The target was a SatD family protein from Clostridium, possibly a single domain of it. Its site was a patch of loops flanked by helices and strands, with hydrophobic side chains bordered by charged ones. The binder was a nanobody.

Target sequence: MIYSVINMDIVHSRKIKNRIEVQNIIKNYLKSLSNKYEDKLLTPITITLGDEWQIVLKDISKSYTIITEINEFLSNYGIKTYSGIGIGSISTEVYNRSSNMDGEAFINARNALNLSKKGGGLINSKANRVLLNEYFVSRNEEVAVSLENDNLNSKLDLVSVINSLIESTEILLNKITPKQWIVIKGYRKAGSYNKMVEEGISNSKSDISQKLNSAEFFVIENNIRIIESLFAQYKER

Starting nanobody: QLQLVESGGGLVQAGGSMRLSCAASRNIGNFAVGWHRQAPGKQRELVAKIYKDWIYYADSVKGRFTISRDNTKNTVYLQMNSLKVEDTAVYYCAAFSPEERRFYWGQGTQVTVSS

Computed backbone of the complex, before any changes:
Amino acid sequence: MIYSVINMDIVHSRKIKNRIEVQNIIKNYLKSLSNKYEDKLLTPITITLGDEWQIVLKDISKSYTIITEINEFLSNYGIKTYSGIGIGSISTEVYNRSSNMDGEAFINARNALNLSKKGGGLINSKANRVLLNEYFVSRNEEVAVSLENDNLNSKLDLVSVINSLIESTEILLNKITPKQWIVIKGYRKAGSYNKMVEEGISNSKSDISQKLNSAEFFVIENNIRIIESLFAQYKER
Amino acid sequence: QLQLVESGGGLVQAGGSMRLSCAASRNIGNFAVGWHRQAPGKQRELVAKIYKDWIYYADSVKGRFTISRDNTKNTVYLQMNSLKVEDTAVYYCAAFSPEERRFYWGQGTQVTVSS
Repeated sequence: MIYSVINMDIVHSRKIKNRIEVQNIIKNYLKSLSNKYEDKLLTPITITLGDEWQIVLKDISKSYTIITEINEFLSNYGIKTYSGIGIGSISTEVYNRSSNMDGEAFINARNALNLSKKGGGLINSKANRVLLNEYFVSRNEEVAVSLENDNLNSKLDLVSVINSLIESTEILLNKITPKQWIVIKGYRKAGSYNKMVEEGISNSKSDISQKLNSAEFFVIENNIRIIESLFAQYKER
Repeated sequence: QLQLVESGGGLVQAGGSMRLSCAASRNIGNFAVGWHRQAPGKQRELVAKIYKDWIYYADSVKGRFTISRDNTKNTVYLQMNSLKVEDTAVYYCAAFSPEERRFYWGQGTQVTVSS
């Protein structure tokens, strides 16, 4: 069985004012999020060192989605994260001493987090970094892209496609302003422009539309949905 | 190492009750312990899980099955009431240790529900 392990760490955690208060806010949020994801998690999300936490998902498709929910919450406090996603098996023992494959998911997640901190994608410090490392399974898995001619067989691996799309989506997310975040969070809650105006979240539908479009909100949502679909392909294998 | 031994399976009439036990060779208080079942020709499915005060049930067994634990006996129980023929399966105890990053599985116990 294949799992997703996610390691998250706060960027510049030593510079956070009111650290104890912030840690408590994060603890309470992660407990609430664990209850929301109960049917998708192996265990509740727990903070390991005060500003790091680990997520163990049996539903691999949610690997990026849960990170975006956490980072949307953290945006209320100006907090950014490094994230590493590891896909693979978890070490298994049976009473009769038959052993399965090594526990690749946890090692892949650690390696991915370390690469994220070293600028394994874009240049560090300004963007959340999410790095997927699929390679700990003994088999190569590839996603074929139909751009090849008859004499060439070029393939993109699934990890490269996912990481590229995550990186592009993170660039968009990092450009969202606090005023745009207010409108985005209101839209998620209310579900329509009419309800947002009725509830006093915004004075006009035109302002809502302008802020969602300038934030690239619908592009971001579409990318997250596609990333979910790409992650789901690991489970089918 | 951790050994998990399931007991309490057998034959029961539809509408009846049965209690499964999963005895662990050491303390499992920090483990996520679950009951899984596998019917012939079907995939193994999680039925119920307990981790501290966090309890999960599959929709197919809600209201009929109850998971509980006795940490003094290192044992997790599955009380199965109002049993149906479709509950017929091999039931496995599984324990996940977040600290050890490892699953442990028992050998399974057969539950057969006759109509």

Every structure and binding outcome described here was computed, not measured. Residues are numbered sequentially along each chain, not by an antibody scheme. Each variant mutated the best nanobody so far, called the reference.

## Variant 1: Tyr51 and Trp54

Following the mutations Tyr51 to Ile and Trp54 to Tyr, predicted binding was far worse than the reference's. In CDR2, Tyr51 had rested on target Pro44, while Trp54 covered target Glu38, Leu41, Thr43 and Pro44. The variant could not be placed reliably. Aromatic rings stack well on proline, so losing ring surface may have hurt, though neither mutation was tested alone.

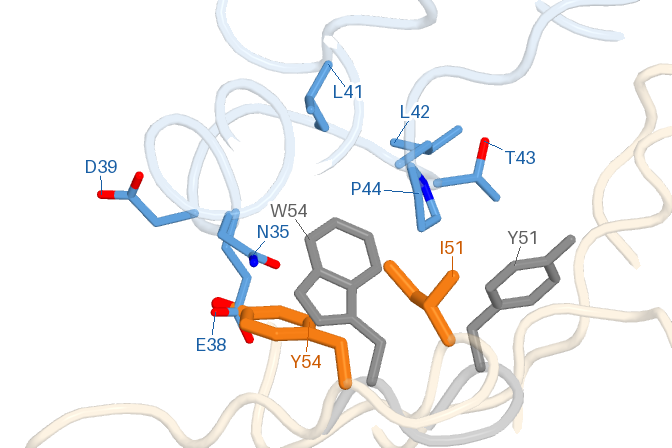
Tyr51 to Ile and Trp54 to Tyr on the earlier pose, with old side chains gray, new ones orange and target residues, including Glu38 and Pro44, blue. Only one of the repeated predictions is pictured each time, with dashes for its possible hydrogen bonds; some don't hold up in repeat predictions, and the text doesn't count them.

## Variant 2: Ala32

With Ala32 to His included, the binder was expected to fall far short of the reference. This CDR1 alanine had only grazed target Leu42 and Thr43, and histidine yielded no dependable pose. Its polar ring was perhaps too large for the gap.

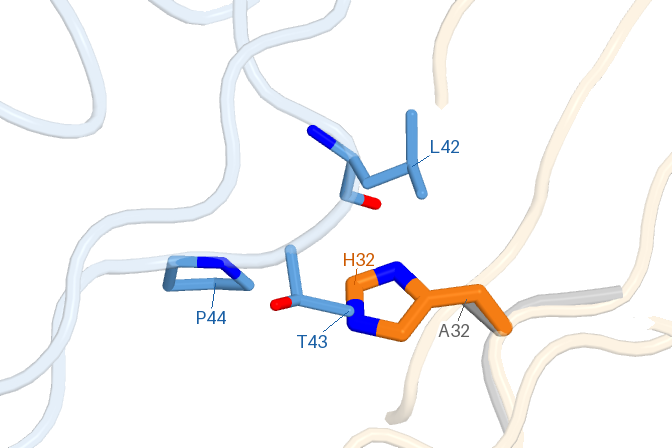
Ala32 to His, overlaid on the earlier pose beside target Leu42, Thr43 and Pro44.

## Variant 3: Tyr51 and Arg101

For Tyr51 to Asn with Arg101 to Tyr, modelled binding was much weaker. Tyr51 had lain against target Pro44, and Arg101 of CDR3 against target Phe106. Removing a positive charge near target Arg110 might have eased repulsion, but no trustworthy complex emerged. Loss of the Tyr51 ring was again a possible cause.

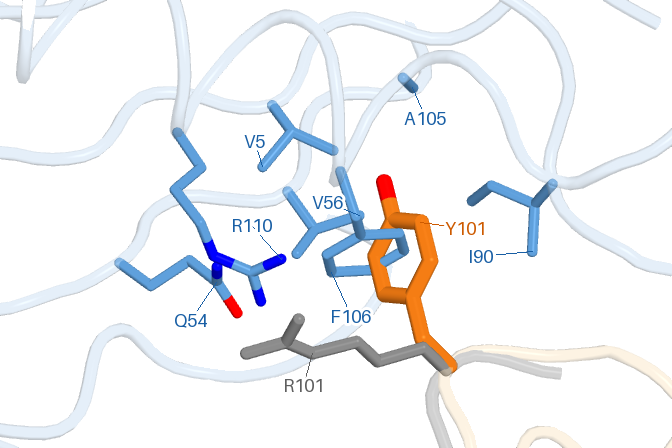
Arg101 to Tyr, overlaid on the earlier pose near target Phe106 and Arg110.

## Variant 4: Ala32 and Tyr104

After Ala32 to Leu and Tyr104 to Asn, the target was predicted to be bound less well. Leucine may have crowded target Leu42 and Thr43, or asparagine may have given up the tyrosine's packing against target Glu93. The pose was too uncertain to tell.

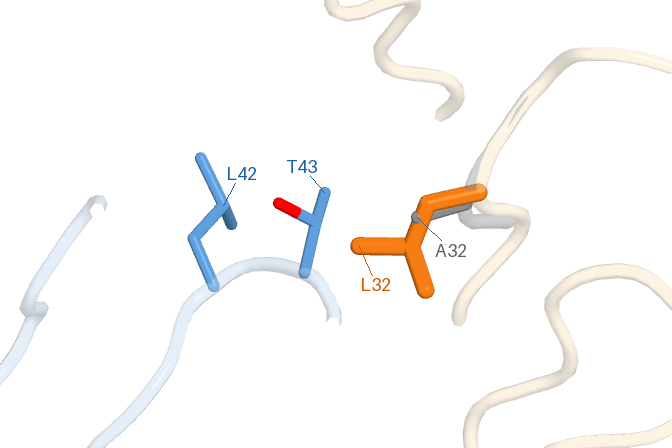
Ala32 to Leu beside target Leu42 and Thr43.

## Variant 5: Ala32 and Tyr104

Carrying Ala32 to Asp and Tyr104 to Asn, the binder was expected to underperform the reference badly, and it had no reliable pose. The previous variant shared Asn104, so the steeper decline pointed to aspartate. Burying a charge beside target Leu42 would probably cost more than burying leucine.

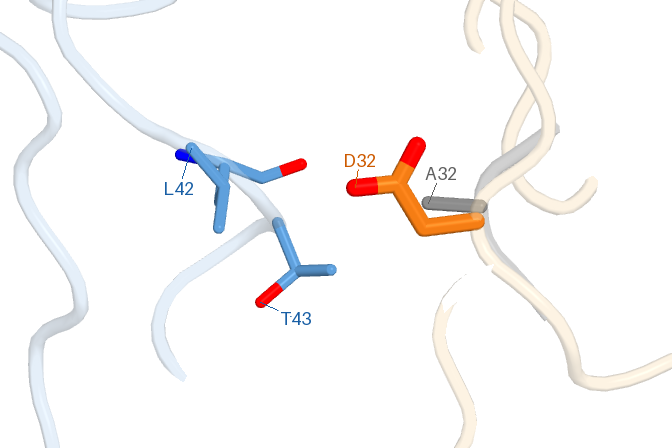
Ala32 to Asp, overlaid on the earlier pose beside target Leu42 and Thr43.

## Variant 6: Ala32 and Phe96

For Ala32 to Trp with Phe96 to Trp, expected binding was far weaker. Phe96 of CDR3 had nestled among target Leu42, Thr43, Ile90 and Phe106. No convincing placement was found, plausibly because two enlarged side chains competed for the space around target Leu42.

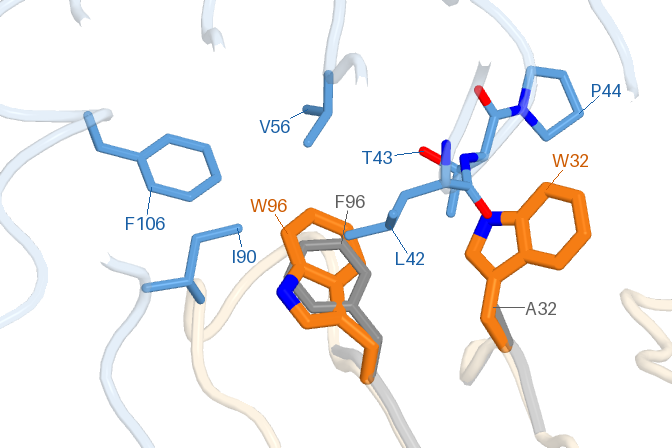
Ala32 to Trp and Phe96 to Trp on the earlier pose, near target Leu42, Thr43, Ile90 and Phe106.

## Variant 7: Phe103

Following Phe103 to Lys, predicted binding fell sharply and the pose became uncertain. This CDR3 ring had contacted target Tyr3, Leu42, Ile90 and Thr92, while its backbone hydrogen-bonded to the backbone of target Ser91 and Glu93. A flexible, charged lysine was probably a poor substitute on that largely nonpolar surface.

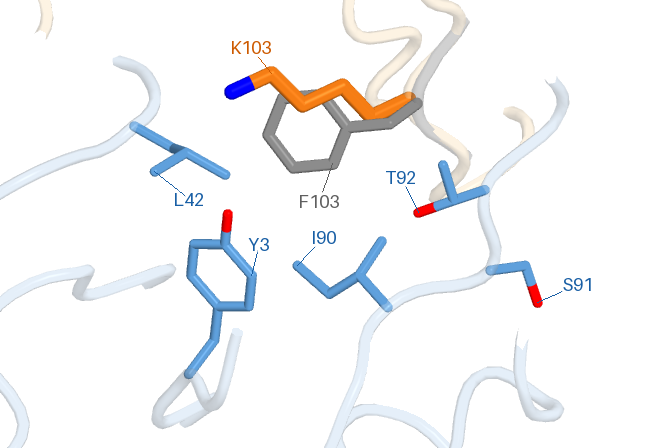
Phe103 to Lys, overlaid on the earlier pose near target Tyr3, Leu42 and Ile90.

## Variant 8: Phe96

With Phe96 to Gln in place, the binder was predicted to trail far behind the reference. The ring that had met target Leu42, Thr43, Ile90 and Phe106 was gone, and no clear pose remained. This single mutation suggested that a polar amide could not replace hydrophobic packing here.

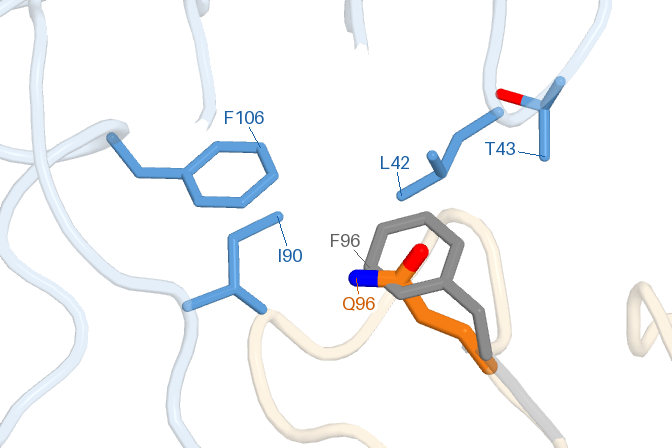
Phe96 to Gln, overlaid on the earlier pose among target Leu42, Thr43, Ile90 and Phe106.

## Variant 9: Ala32

For Ala32 to Val, binding was expected to be stronger, and this variant became the reference. Valine packed against target Thr43, which alanine had scarcely reached, and binder Trp54 gained contact with target Leu42. A small, branched hydrophobic group apparently filled the gap without the bulk or charge of the earlier replacements.

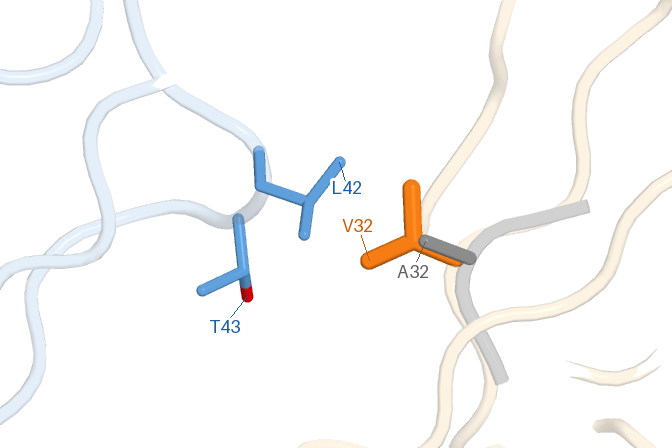
Ala32 to Val beside target Leu42 and Thr43.

## Variant 10: Tyr56

Following Tyr56 to Gly, modelled binding improved, and the mutation was carried forward with Val32. The CDR2 tyrosine had leaned on target Glu38 and Asp39, whereas glycine merely brushed Glu38. Binder Lys49 now packed against that glutamate and formed a salt bridge with it, although it also came near the like-charged target Lys58. Removing the ring seemingly made room for a better partner.

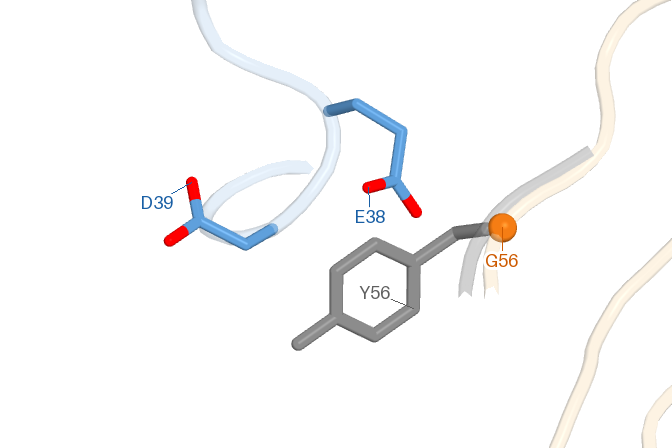
Tyr56 to Gly beside target Glu38 and Asp39.

## Variant 11: Gly56

With Gly56 to Asn included, the binder was predicted to do far worse than the reference. Asparagine settled against target Glu38, while binder Lys49 lost its packing and salt bridge there. Binder Trp54 also lost a hydrogen bond to the backbone of target Ser34. A new one from binder Arg102 to the backbone of target Ser99 evidently did not compensate.

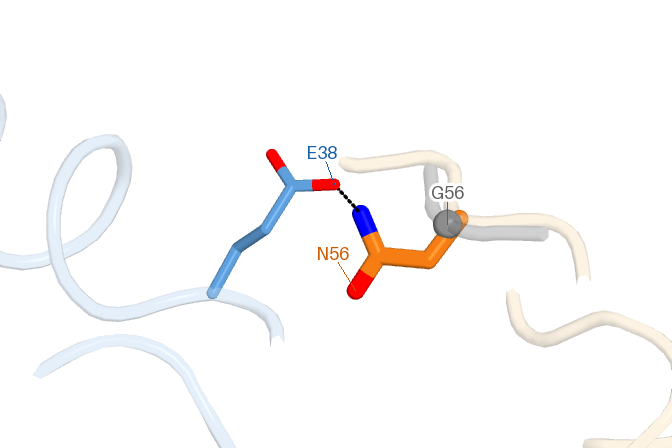
Gly56 to Asn beside target Glu38.

## Variant 12: Arg101 and Phe103

For Arg101 to Met with Phe103 to His, computed binding was much weaker, with no credible pose. Arginine had touched target Phe106, and phenylalanine the patch around target Tyr3, Leu42 and Ile90. The smaller, more polar histidine may have covered that patch poorly, but methionine could have contributed too.

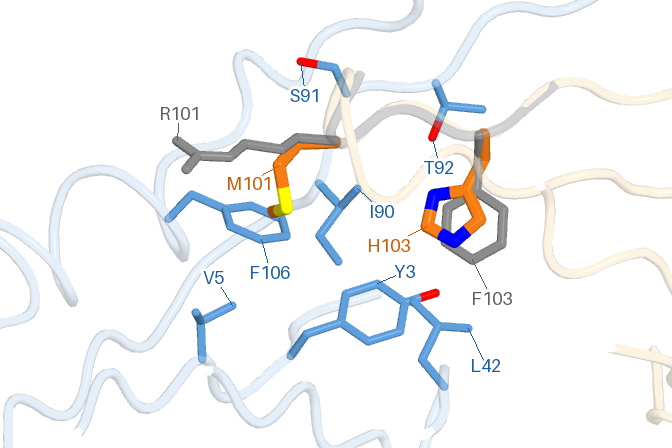
Arg101 to Met and Phe103 to His on the earlier pose, near target Tyr3, Leu42, Ile90 and Phe106.

## Variant 13: Val32 and Phe103

After Val32 to Trp and Phe103 to Tyr, predicted binding was worse, and the nanobody sat differently. Position 32 left target Thr43 for Glu104 and Tyr135, with a hydrogen bond to Asn108. Position 103 left the patch around target Ile90 for Tyr135, Phe136 and Asp157. The added bulk may not have fitted the original arrangement.

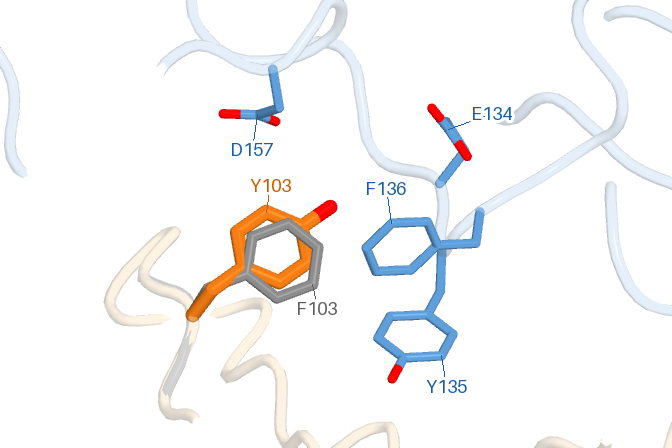
Phe103 to Tyr, with the old binder overlaid on the new pose near target Tyr135, Phe136 and Asp157.

## Variant 14: Arg101 and Phe103

Bearing Arg101 to Val and Phe103 to Thr, the binder was expected to lag far behind the reference, and its placement was unresolved. These short side chains probably could not reach target Phe106 or cover target Tyr3, Leu42 and Ile90 as before. Their separate effects were unknown.

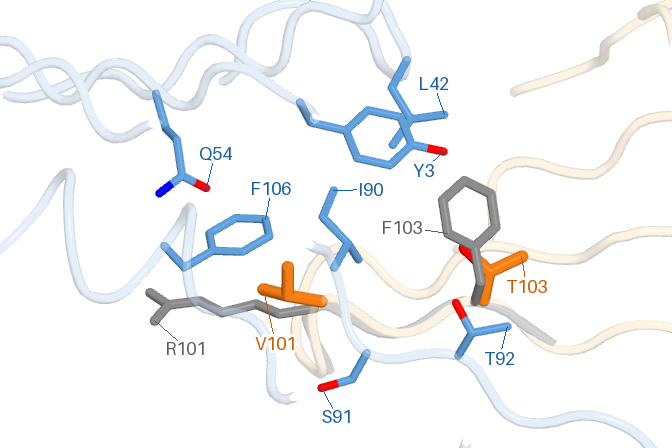
Arg101 to Val and Phe103 to Thr on the earlier pose, near target Tyr3, Leu42, Ile90 and Phe106.

## Variant 15: Pro98 and Glu99

For Pro98 to Leu with Glu99 to Asp, expected binding was stronger, and both CDR3 mutations were kept. Leucine packed against target Thr43, which proline had only skimmed, while neither acid at position 99 made steady target contact. Binder Asp53 gained a salt bridge to target Lys31, and binder Trp54 gained packing against target Ser34. These gains apparently outweighed the contacts lost between binder Tyr104 and Trp105 and target Glu93, and between binder Gln107 and target Tyr95.

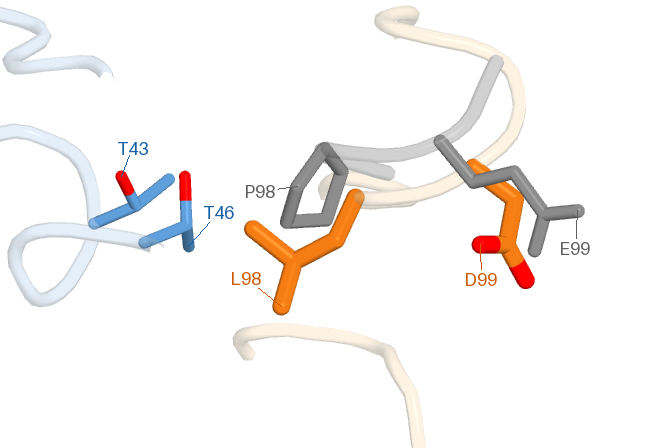
Pro98 to Leu and Glu99 to Asp, with target Thr43 and Thr46.

## Variant 16: Leu98

Following Leu98 to Pro, predicted binding was worse than the reference's. Contact with target Thr43 dwindled, and the new salt bridge to target Lys31 and packing on Ser34 disappeared, although binder Tyr104 and Trp105 re-engaged target Glu93. Because Asp99 stayed, this reversal isolated a benefit from leucine, which was retained.

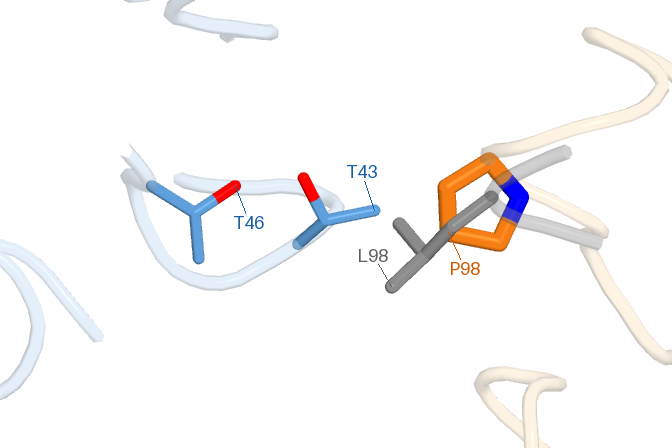
Leu98 to Pro, with target Thr43 and Thr46.

## What the target wanted

The best design combined Ala32 to Val, Tyr56 to Gly, Pro98 to Leu and Glu99 to Asp. It was predicted to bind far better than the starting nanobody, through a confidently modelled interface.

Final nanobody: QLQLVESGGGLVQAGGSMRLSCAASRNIGNFVVGWHRQAPGKQRELVAKIYKDWIGYADSVKGRFTISRDNTKNTVYLQMNSLKVEDTAVYYCAAFSLDERRFYWGQGTQVTVSS

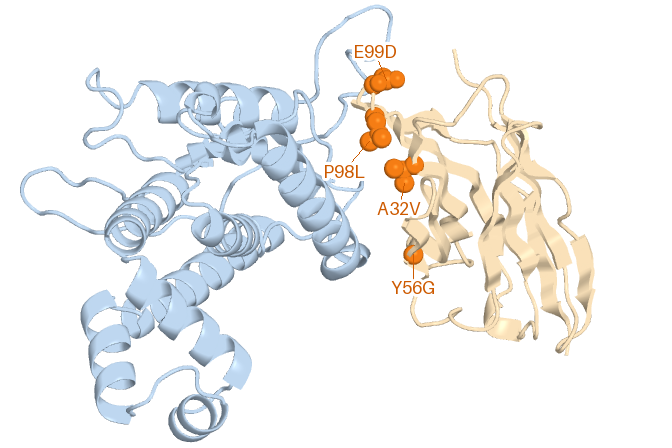
The final complex, with the target pale blue, the binder pale orange and side chains that differ from the start as orange spheres.

The predictions favored an aromatic core, with binder Phe96 and Phe103 over target Leu42 and Ile90, binder Tyr51 on target Pro44, and binder Trp54 along the same loop. The evidence was clearest for the phenylalanines, each of which was mutated alone. Around that core, they favored aliphatic side chains against target Thr43, namely a compact valine at binder position 32 and leucine at 98. Glycine at 56 appeared to let binder Lys49 pair with target Glu38, alongside the salt bridge from binder Asp53 to target Lys31.

The predictions argued against polar or charged replacements for the core phenylalanines, bulky or charged residues at binder position 32, and side chains at 56 that could keep Lys49 from its partner.